Biochemist: What surface does the binder cover on this target, a PTS EIIA type-2 domain-containing protein from Lentisphaerota?

The target sequence is MFLYEIFSAGRIKLHVEAEEKDEVFDELITRLVGTDHAGRKDEFIKIIRERENIISTGFKDGIAIPHGRIDDLDGVVGVLGISDKGIEYGSLDNNPARIIFMFLSSKSRQDEHLAVLKRISRISDNADFRKDILLAKTPQSANKILKEYENKLF

The starting binder is EDEDEDEDEDDFVILILDIIILMPLFRPDRRDDEGTIEAMIEKALGNLGKVPSPEVGRELIKLIREHEDDFSSEEVRSMIRVVRRLFKLDDQ

The predicted pose of the binder on its target:
């Protein structure tokens, strides 16, 4: 499964307004559930918070990857959030989070979960990707940037 | 006796693999990336009230090798070294 398909333009929110970790989960959850999973908002956010509470997914260079595995999901659902000002996330290097890859995967598809996580890690480690995605002006251009870098790196 | 829940161990194994996958790729050139990964796994174990076991370590190595085509040879070696150290494995 490709990141640019999981994080389609309708799954990208630019100019995230949240200032701290719990606010970003609340802000992004509507786009994560979409119409297909609208009745599962509280369940989805609970799973993400439970995983985050074990050990934070706020990494270096402004990257956060809040995620979880859930029952009764077919495939992967995700949302990409971009914060201009940064989010107080408790990240490893104490920098604010600016690029938030939030996703849920099926508990029954461990190979798919690991593959998505690995792709996010690899693309996020690329400094040119981080620079370009932060400057994206529209969700469509952000999705195109994802596609270009994913095709280059994999 | 109460440690016969293999399904909970599978979820735990996947969580530890999460941590391993996420860390080396951000700072591949840092000298102590393995030490950082070990500290994060130890923190996660503490938060879960879990103690590392050789059986979990062997399952982790199996999963790393099943996905080894997705990593460089050095990344795979580093992952396996961290798992062997932390989960108290003798070289088999």
């Amino acid at each position: 499964m490709f990141l640019y398909e999981i994080f389609s333009a309708g799954r990208i929110k630019l100019h995230v307004e949240a200032e701290e970790k719990d606010e970003v989960f609340d802000e992004l959850i509507t786009r994560l559930v979409g119409t297909d999973h609208a009745g599962r908002k509280d369940e989805f956010i609970k799973i993400i918070r439970e995983r985050e509470n074990i050990i934070s997914t706020g990494f270096k260079d402004g990257i956060a990857i809040p995620h979880g595995r859930i029952d009764d999901l077919d495939g992967v659902v995700g949302v990409l959030g971009i914060s201009d000002k940064g989010i107080e996330y408790g990240s490893l290097d104490n920098n604010p989070a600016r690029i938030i890859f939030m996703f849920l995967s099926s508990k029954s598809r461990q190979d798919e979960h690991l593959a998505v996580l690995k792709r996010i890690s690899r693309i996020s480690d690329n400094a040119d990707f981080r620079k370009d995605i932060l400057l994206a002006k529209t969700p469509q251009s952000a999705n195109k940037i994802l596609k270009e870098y994913e095709n280059k790196l994999f | 006796e109460d440690e016969d829940e293999d399904e909970d161990e599978d979820d735990f194994v996947i969580l530890i693999l999460d941590i391993i996958i996420l860390m080396p790729l951000f700072r591949p050139d840092r000298r102590d990336d393995e030490g950082t990964i070990e500290a994060m796994i130890e923190k996660a174990l503490g938060n879960l009230g879990k103690v590392p076991s050789p059986e979990v370590g062997r399952e982790l190595i199996k999963l790393i090798r099943e996905h080894e085509d997705d990593f460089s040879s050095e990344e795979v070696r580093s992952m396996i070294r961290v798992v062997r150290r932390l989960f108290k494995l003798d070289d088999q």

Structural biologist: It covers a hydrophobic patch formed by the target's Ile54, Ile55, Phe59, Leu114 and Leu117, among polar residues including Arg51, His67, Arg69 and Lys118. All structures and binding outcomes here are computational estimates, and none has been measured. Each round mutates the reference, the best binder so far.

Biochemist: What does p.Asp18Thr/p.Leu48Thr/p.Leu63Ile/p.His67Lys do?

Structural biologist: The binder's Asp18, in helix 1, forms a salt bridge with target Arg51, hydrogen-bonds to target His67 and His113, and touches Leu117. Binder Leu48 meets Ile54, Leu63 has no steady partner, and the binder's own His67 meets Leu114. Predicted binding is essentially unchanged, so the reference stays. Thr18 keeps only Leu117, while Lys67 pairs with target Asp111, perhaps offsetting the lost polar bonds.

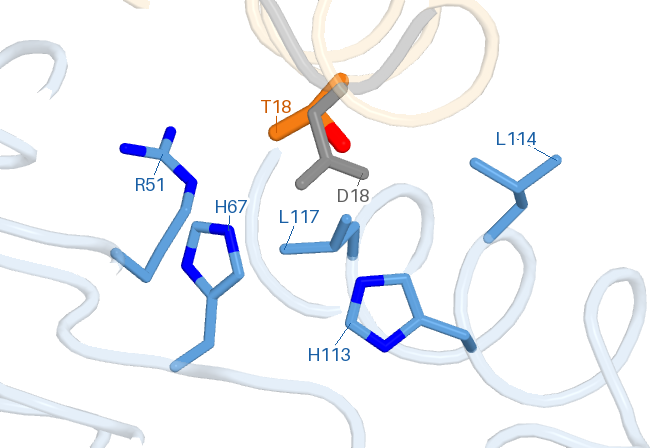
The site of p.Asp18Thr, with the old side chain gray, the new one orange, and target Arg51, His67, His113, Leu114 and Leu117 blue. Dashes in these pictures mark polar contacts in a single prediction; the text follows the consensus of the predictions, so the two can differ.

Biochemist: And p.Asp11Glu?

Structural biologist: Asp11, in binder helix 1, makes salt bridges to the target's Arg69 and Lys107. Computed binding holds level, and the mutation is not kept. Glu11 pairs only with Arg69, which suggests that this bridge is enough.

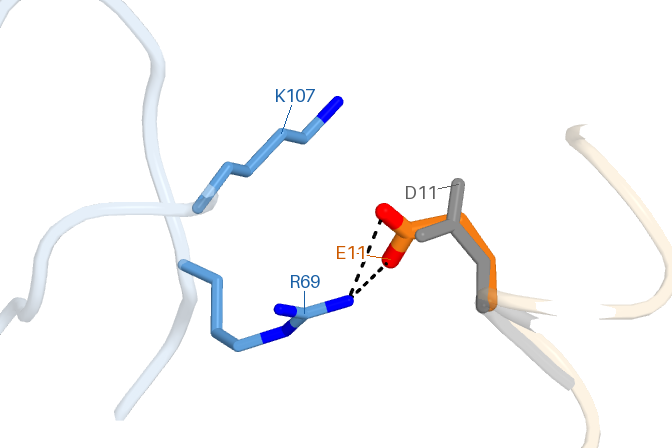
Binder p.Asp11Glu beside target Arg69 and Lys107.

Biochemist: What about p.Leu22Asn/p.Leu25Gln/p.Leu48Asn/p.Asp70Asn?

Structural biologist: Binder Leu22 rests on the target's Phe59 and Leu117, Leu25 on Ser121, and Leu48 on Ile54, while Asp70 pairs with Lys118 and makes a backbone hydrogen bond with Arg122. This variant is predicted to bind far worse and is discarded. No reliable bound arrangement emerges. Making several leucines polar probably weakens hydrophobic burial, but no single mutation can be blamed.

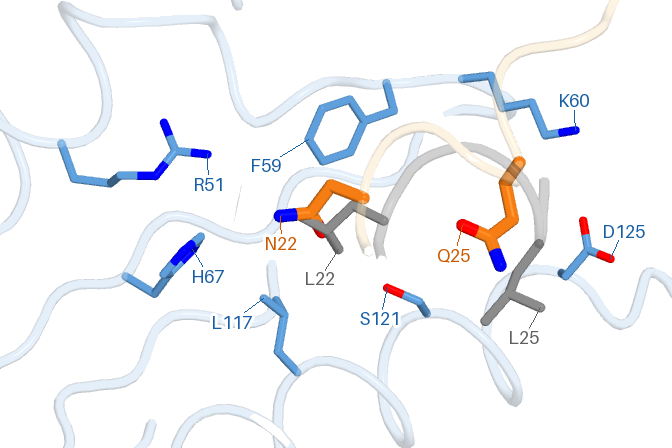
Binder p.Leu22Asn/p.Leu25Gln with target residues including Phe59, Leu117 and Ser121.

Biochemist: How does p.Leu15Ala/p.Leu17Lys/p.Leu22Ala/p.Asp70Asn fare?

Structural biologist: Along binder helix 1, Leu15 touches target Arg51 and Ile54, Leu17 touches Leu114, and Leu22 touches Phe59 and Leu117; Asp70 still pairs with Lys118. Computed binding goes down, so these are dropped. The binder's placement is too uncertain to assign contacts. Plausibly, the alanines leave gaps and lysine suits a leucine neighbor poorly.

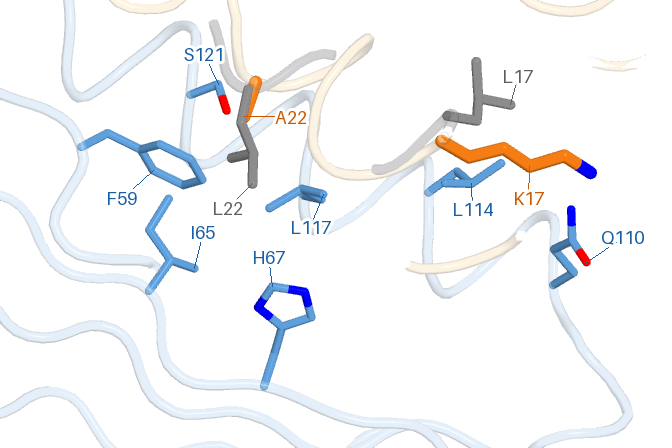
Binder p.Leu17Lys/p.Leu22Ala with target residues including Phe59, Leu114 and Leu117.

Biochemist: What happens with p.Arg27Lys/p.Pro28Thr?

Structural biologist: Both lie in the binder loop after helix 1, where Arg27 grazes target Lys60 and Asp125, and Pro28 has no consistent contact. Predicted binding is about the same, and the reference stands. Lys27 makes a backbone hydrogen bond with Lys60, which Thr28 just brushes. These peripheral contacts seem to add little.

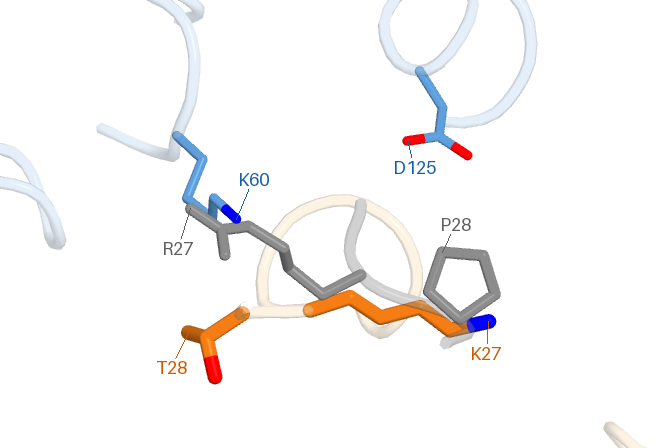
Binder p.Arg27Lys/p.Pro28Thr near target Lys60 and Asp125.

Biochemist: And p.Ile14Phe/p.Leu25Gln/p.Phe26Pro/p.Arg27Ser?

Structural biologist: Ile14, in binder helix 1, lies against target Arg69 and Gln110. In the loop, Leu25 meets Ser121, Phe26 meets Phe59 and Ile63, and Arg27 skims Lys60 and Asp125. Predicted binding is improved, making this the new reference. Phe14 keeps the old partners and adds His113 and Leu114. Gln25 touches Arg122, while Pro26 and Ser27 have no steady partners. Elsewhere, binder Leu22 gains Thr57, Ile65 and a backbone hydrogen bond with Ser121, and Asp70 loses its salt bridge. The broad aromatic ring may fill its site better, but the loop changes could matter too.

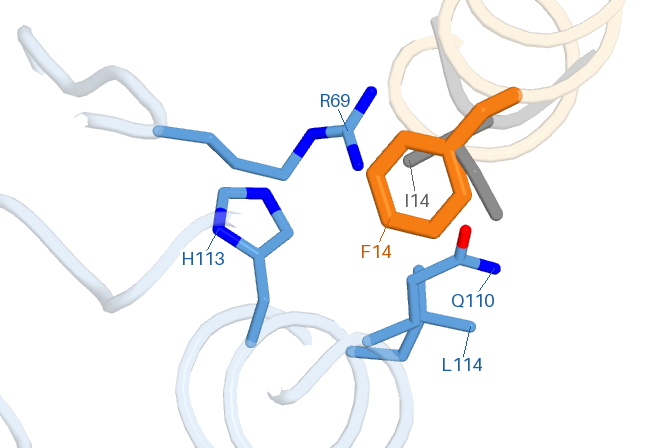
Binder p.Ile14Phe with target Arg69, Gln110, His113 and Leu114.

Biochemist: What comes of p.Asp11Tyr/p.Pro24Ser?

Structural biologist: Binder Asp11 bridges to target Arg69 and Lys107, and Pro24, in the loop, now sits on Phe59. The variant is expected to be a weaker binder and is set aside. Tyr11 only grazes Arg69, and Ser24 has no steady contact. Losing the charge pairing, the proline's packing or both could be responsible.

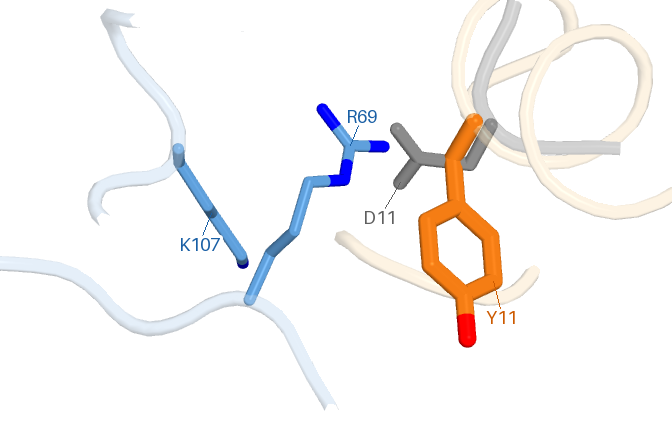
Binder p.Asp11Tyr beside target Arg69 and Lys107.

Biochemist: What about p.Asn47Tyr?

Structural biologist: Asn47, in binder helix 2, hydrogen-bonds to the backbone of target Ile54. Predicted binding is reduced, so asparagine stays. Tyr47 lies against Asn53 and Ile54 without that bond, and binder Ala44 loses touch with Ile55. The small amide apparently suits this stretch of backbone better than a bulky ring.

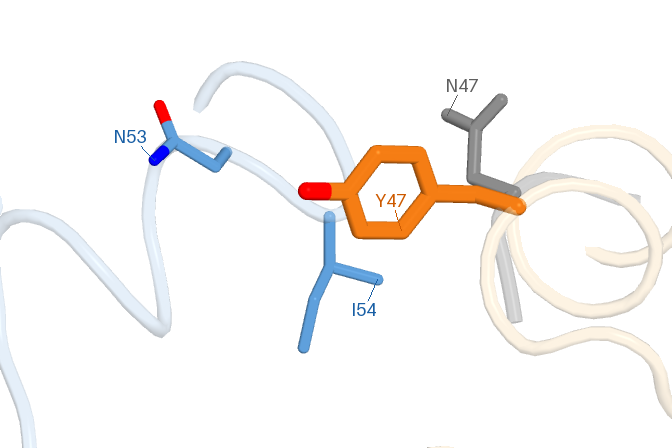
Binder p.Asn47Tyr with target Asn53 and Ile54.

Biochemist: And p.Ile19Gly/p.Ile21Pro/p.Met23Ala/p.Ala44Gly?

Structural biologist: Binder Ile19 and Ala44 both touch target Ile55, Ile21 covers Leu114, Leu117 and Lys118, and Met23 meets Phe59. Computed binding goes down sharply, and none is kept. The prediction yields no dependable complex. Glycine and proline tend to destabilize helices, so the set may damage the fold as well as remove nonpolar contact.

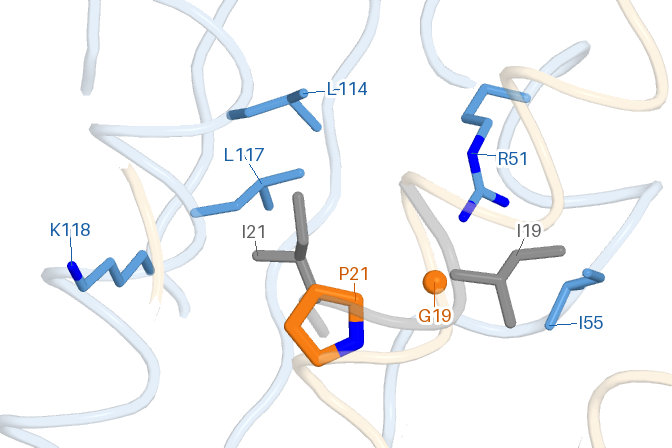
Binder p.Ile19Gly/p.Ile21Pro with target residues including Ile55, Leu114, Leu117 and Lys118.

Biochemist: How does p.Asp11Lys compare?

Structural biologist: Binder Asp11 again starts out paired with target Arg69 and Lys107. With lysine, the design is predicted to bind worse, so the reference holds. Lys11 loses the salt bridges and puts a positive charge near Lys107. Together with the glutamate and tyrosine variants, this suggests the site favors an acid.

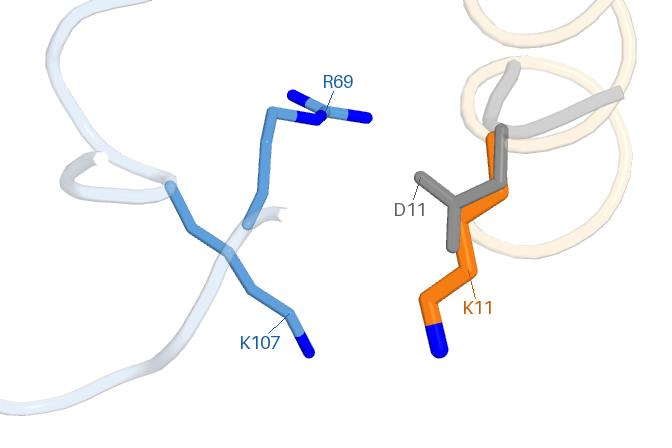
Binder p.Asp11Lys beside target Arg69 and Lys107.

Biochemist: What does p.Asp70Leu do?

Structural biologist: In the current reference, Asp70 of binder helix 3 makes only a backbone hydrogen bond with target Lys118. Computed binding goes up, and this becomes the reference. Leu70 settles against the target's Leu114 and Ala115. The likely benefit is that an acid with no salt bridge gives way to a nonpolar side chain, extending the hydrophobic interface.

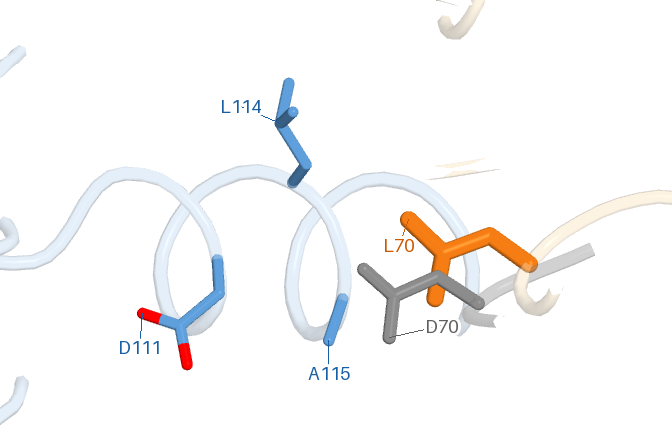
Binder p.Asp70Leu with target Asp111, Leu114 and Ala115.

Biochemist: And p.Leu22Gln?

Structural biologist: Leu22, at the end of binder helix 1, now contacts target Thr57, Phe59, Ile65, His67 and Leu117, and its backbone bonds to Ser121. Predicted binding barely moves, and leucine is retained. Gln22 keeps Phe59, Leu117 and the backbone bond. Its methylene groups may supply enough packing, though the contacts don't explain why losing the rest costs so little.

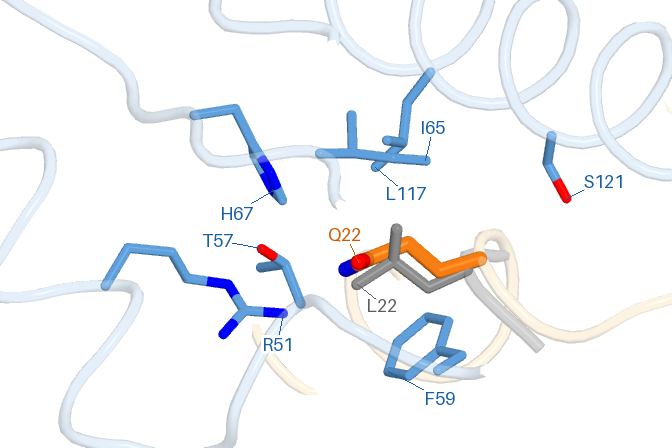
Binder p.Leu22Gln with target residues including Thr57, Phe59, Ile65, Leu117 and Ser121.

Biochemist: What about p.Asp18Glu/p.Leu22Gln?

Structural biologist: Binder Asp18 engages the target's Arg51, His67, His113 and Leu117, and Leu22 has the partners just described. The pair is expected to bind about as well as the reference and is not adopted. Glu18 preserves the aspartate's interactions, while Gln22 keeps only Phe59 and Leu117. There seems to be room for the longer acid.

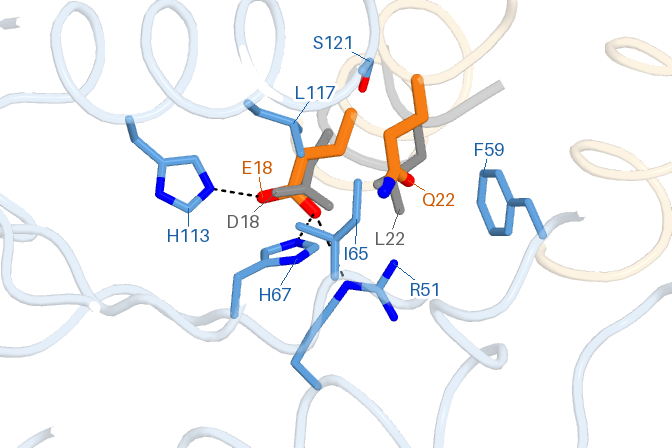
Binder p.Asp18Glu/p.Leu22Gln with target residues including Arg51, Phe59, His67, His113 and Leu117.

Biochemist: How does p.Leu22Ile/p.Met40Ile turn out?

Structural biologist: Binder Leu22 still spans the target surface around Phe59 and Leu117, while Met40, in helix 2, touches Ile55 and Leu92. This design is expected to be a stronger binder and takes over as the reference. Ile22 keeps target Thr57, His67, Leu117 and the Ser121 bond but gives up Phe59 and Ile65. Ile40 holds its partners and adds Phe59. The two branched side chains may share the patch more snugly, though neither is tested alone.

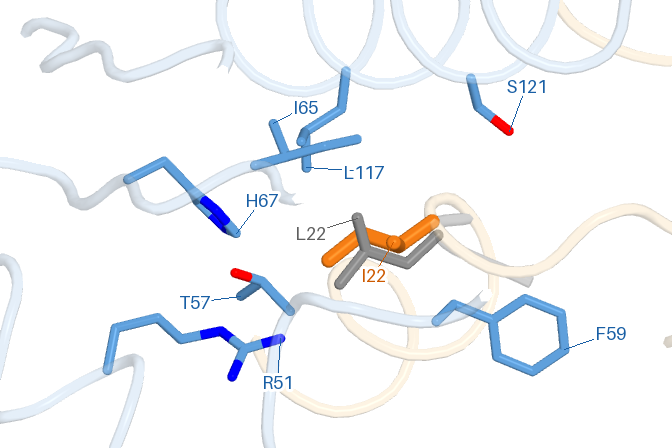
Binder p.Leu22Ile with target residues including Thr57, Phe59, His67, Leu117 and Ser121.

Biochemist: And p.Asp11Glu on this background?

Structural biologist: Here binder Asp11 pairs only with target Arg69. Predicted binding is effectively unchanged, so aspartate remains. Glu11 makes the same salt bridge, suggesting that charge matters more than length.

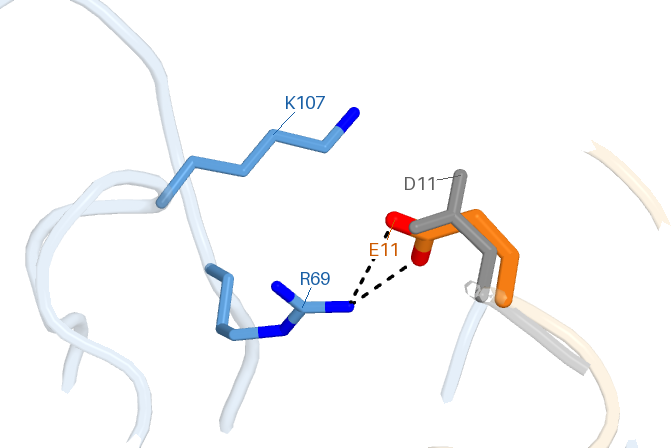
Binder p.Asp11Glu near target Arg69 and Lys107.

Biochemist: Which design is best overall?

Structural biologist: The one carrying p.Ile14Phe/p.Leu22Ile/p.Leu25Gln/p.Phe26Pro/p.Arg27Ser/p.Met40Ile/p.Asp70Leu. It is predicted to bind far better than the starting design, with a confidently modelled interface.

Its sequence is EDEDEDEDEDDFVFLILDIIIIMPQPSPDRRDDEGTIEAIIEKALGNLGKVPSPEVGRELIKLIREHEDLFSSEEVRSMIRVVRRLFKLDDQ

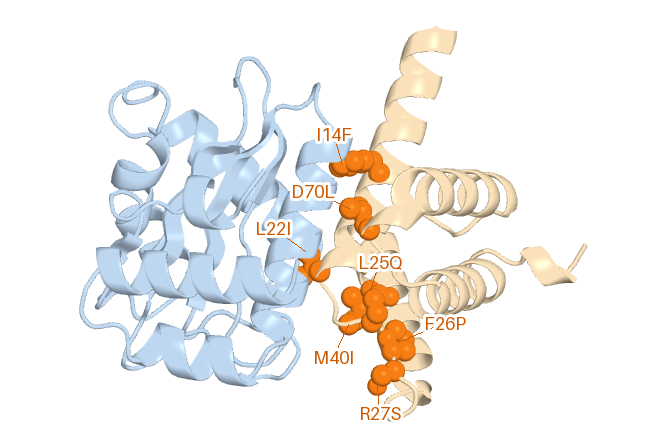
The final complex, with the target pale blue, the binder pale orange, and side chains that differ from the start as orange spheres.

Biochemist: So what does this target want from a binder?

Structural biologist: The predictions favor a nonpolar face on helix 1, with binder Phe14, Leu15, Leu17, Ile19, Ile21 and Ile22 covering the target from Ile54 and Ile55 across to Leu114 and Leu117. The neighboring helices extend it, with Ile40 against Phe59 and Leu70 against Leu114 and Ala115. Of the retained mutations, only Leu70 has its predicted benefit shown in isolation.

Among polar contacts, they favor an acid at binder position 11 facing target Arg69, and asparagine at 47 for the Ile54 backbone. Either acid fits at 18, beside target Arg51, His67 and His113, although one combination manages without it, and position 22 tolerates glutamine.

They disfavor a positive charge at binder position 11, a bulky ring at 47, and combinations that shrink several interface hydrophobic residues, make them polar, or put glycine and proline into the contacting helices.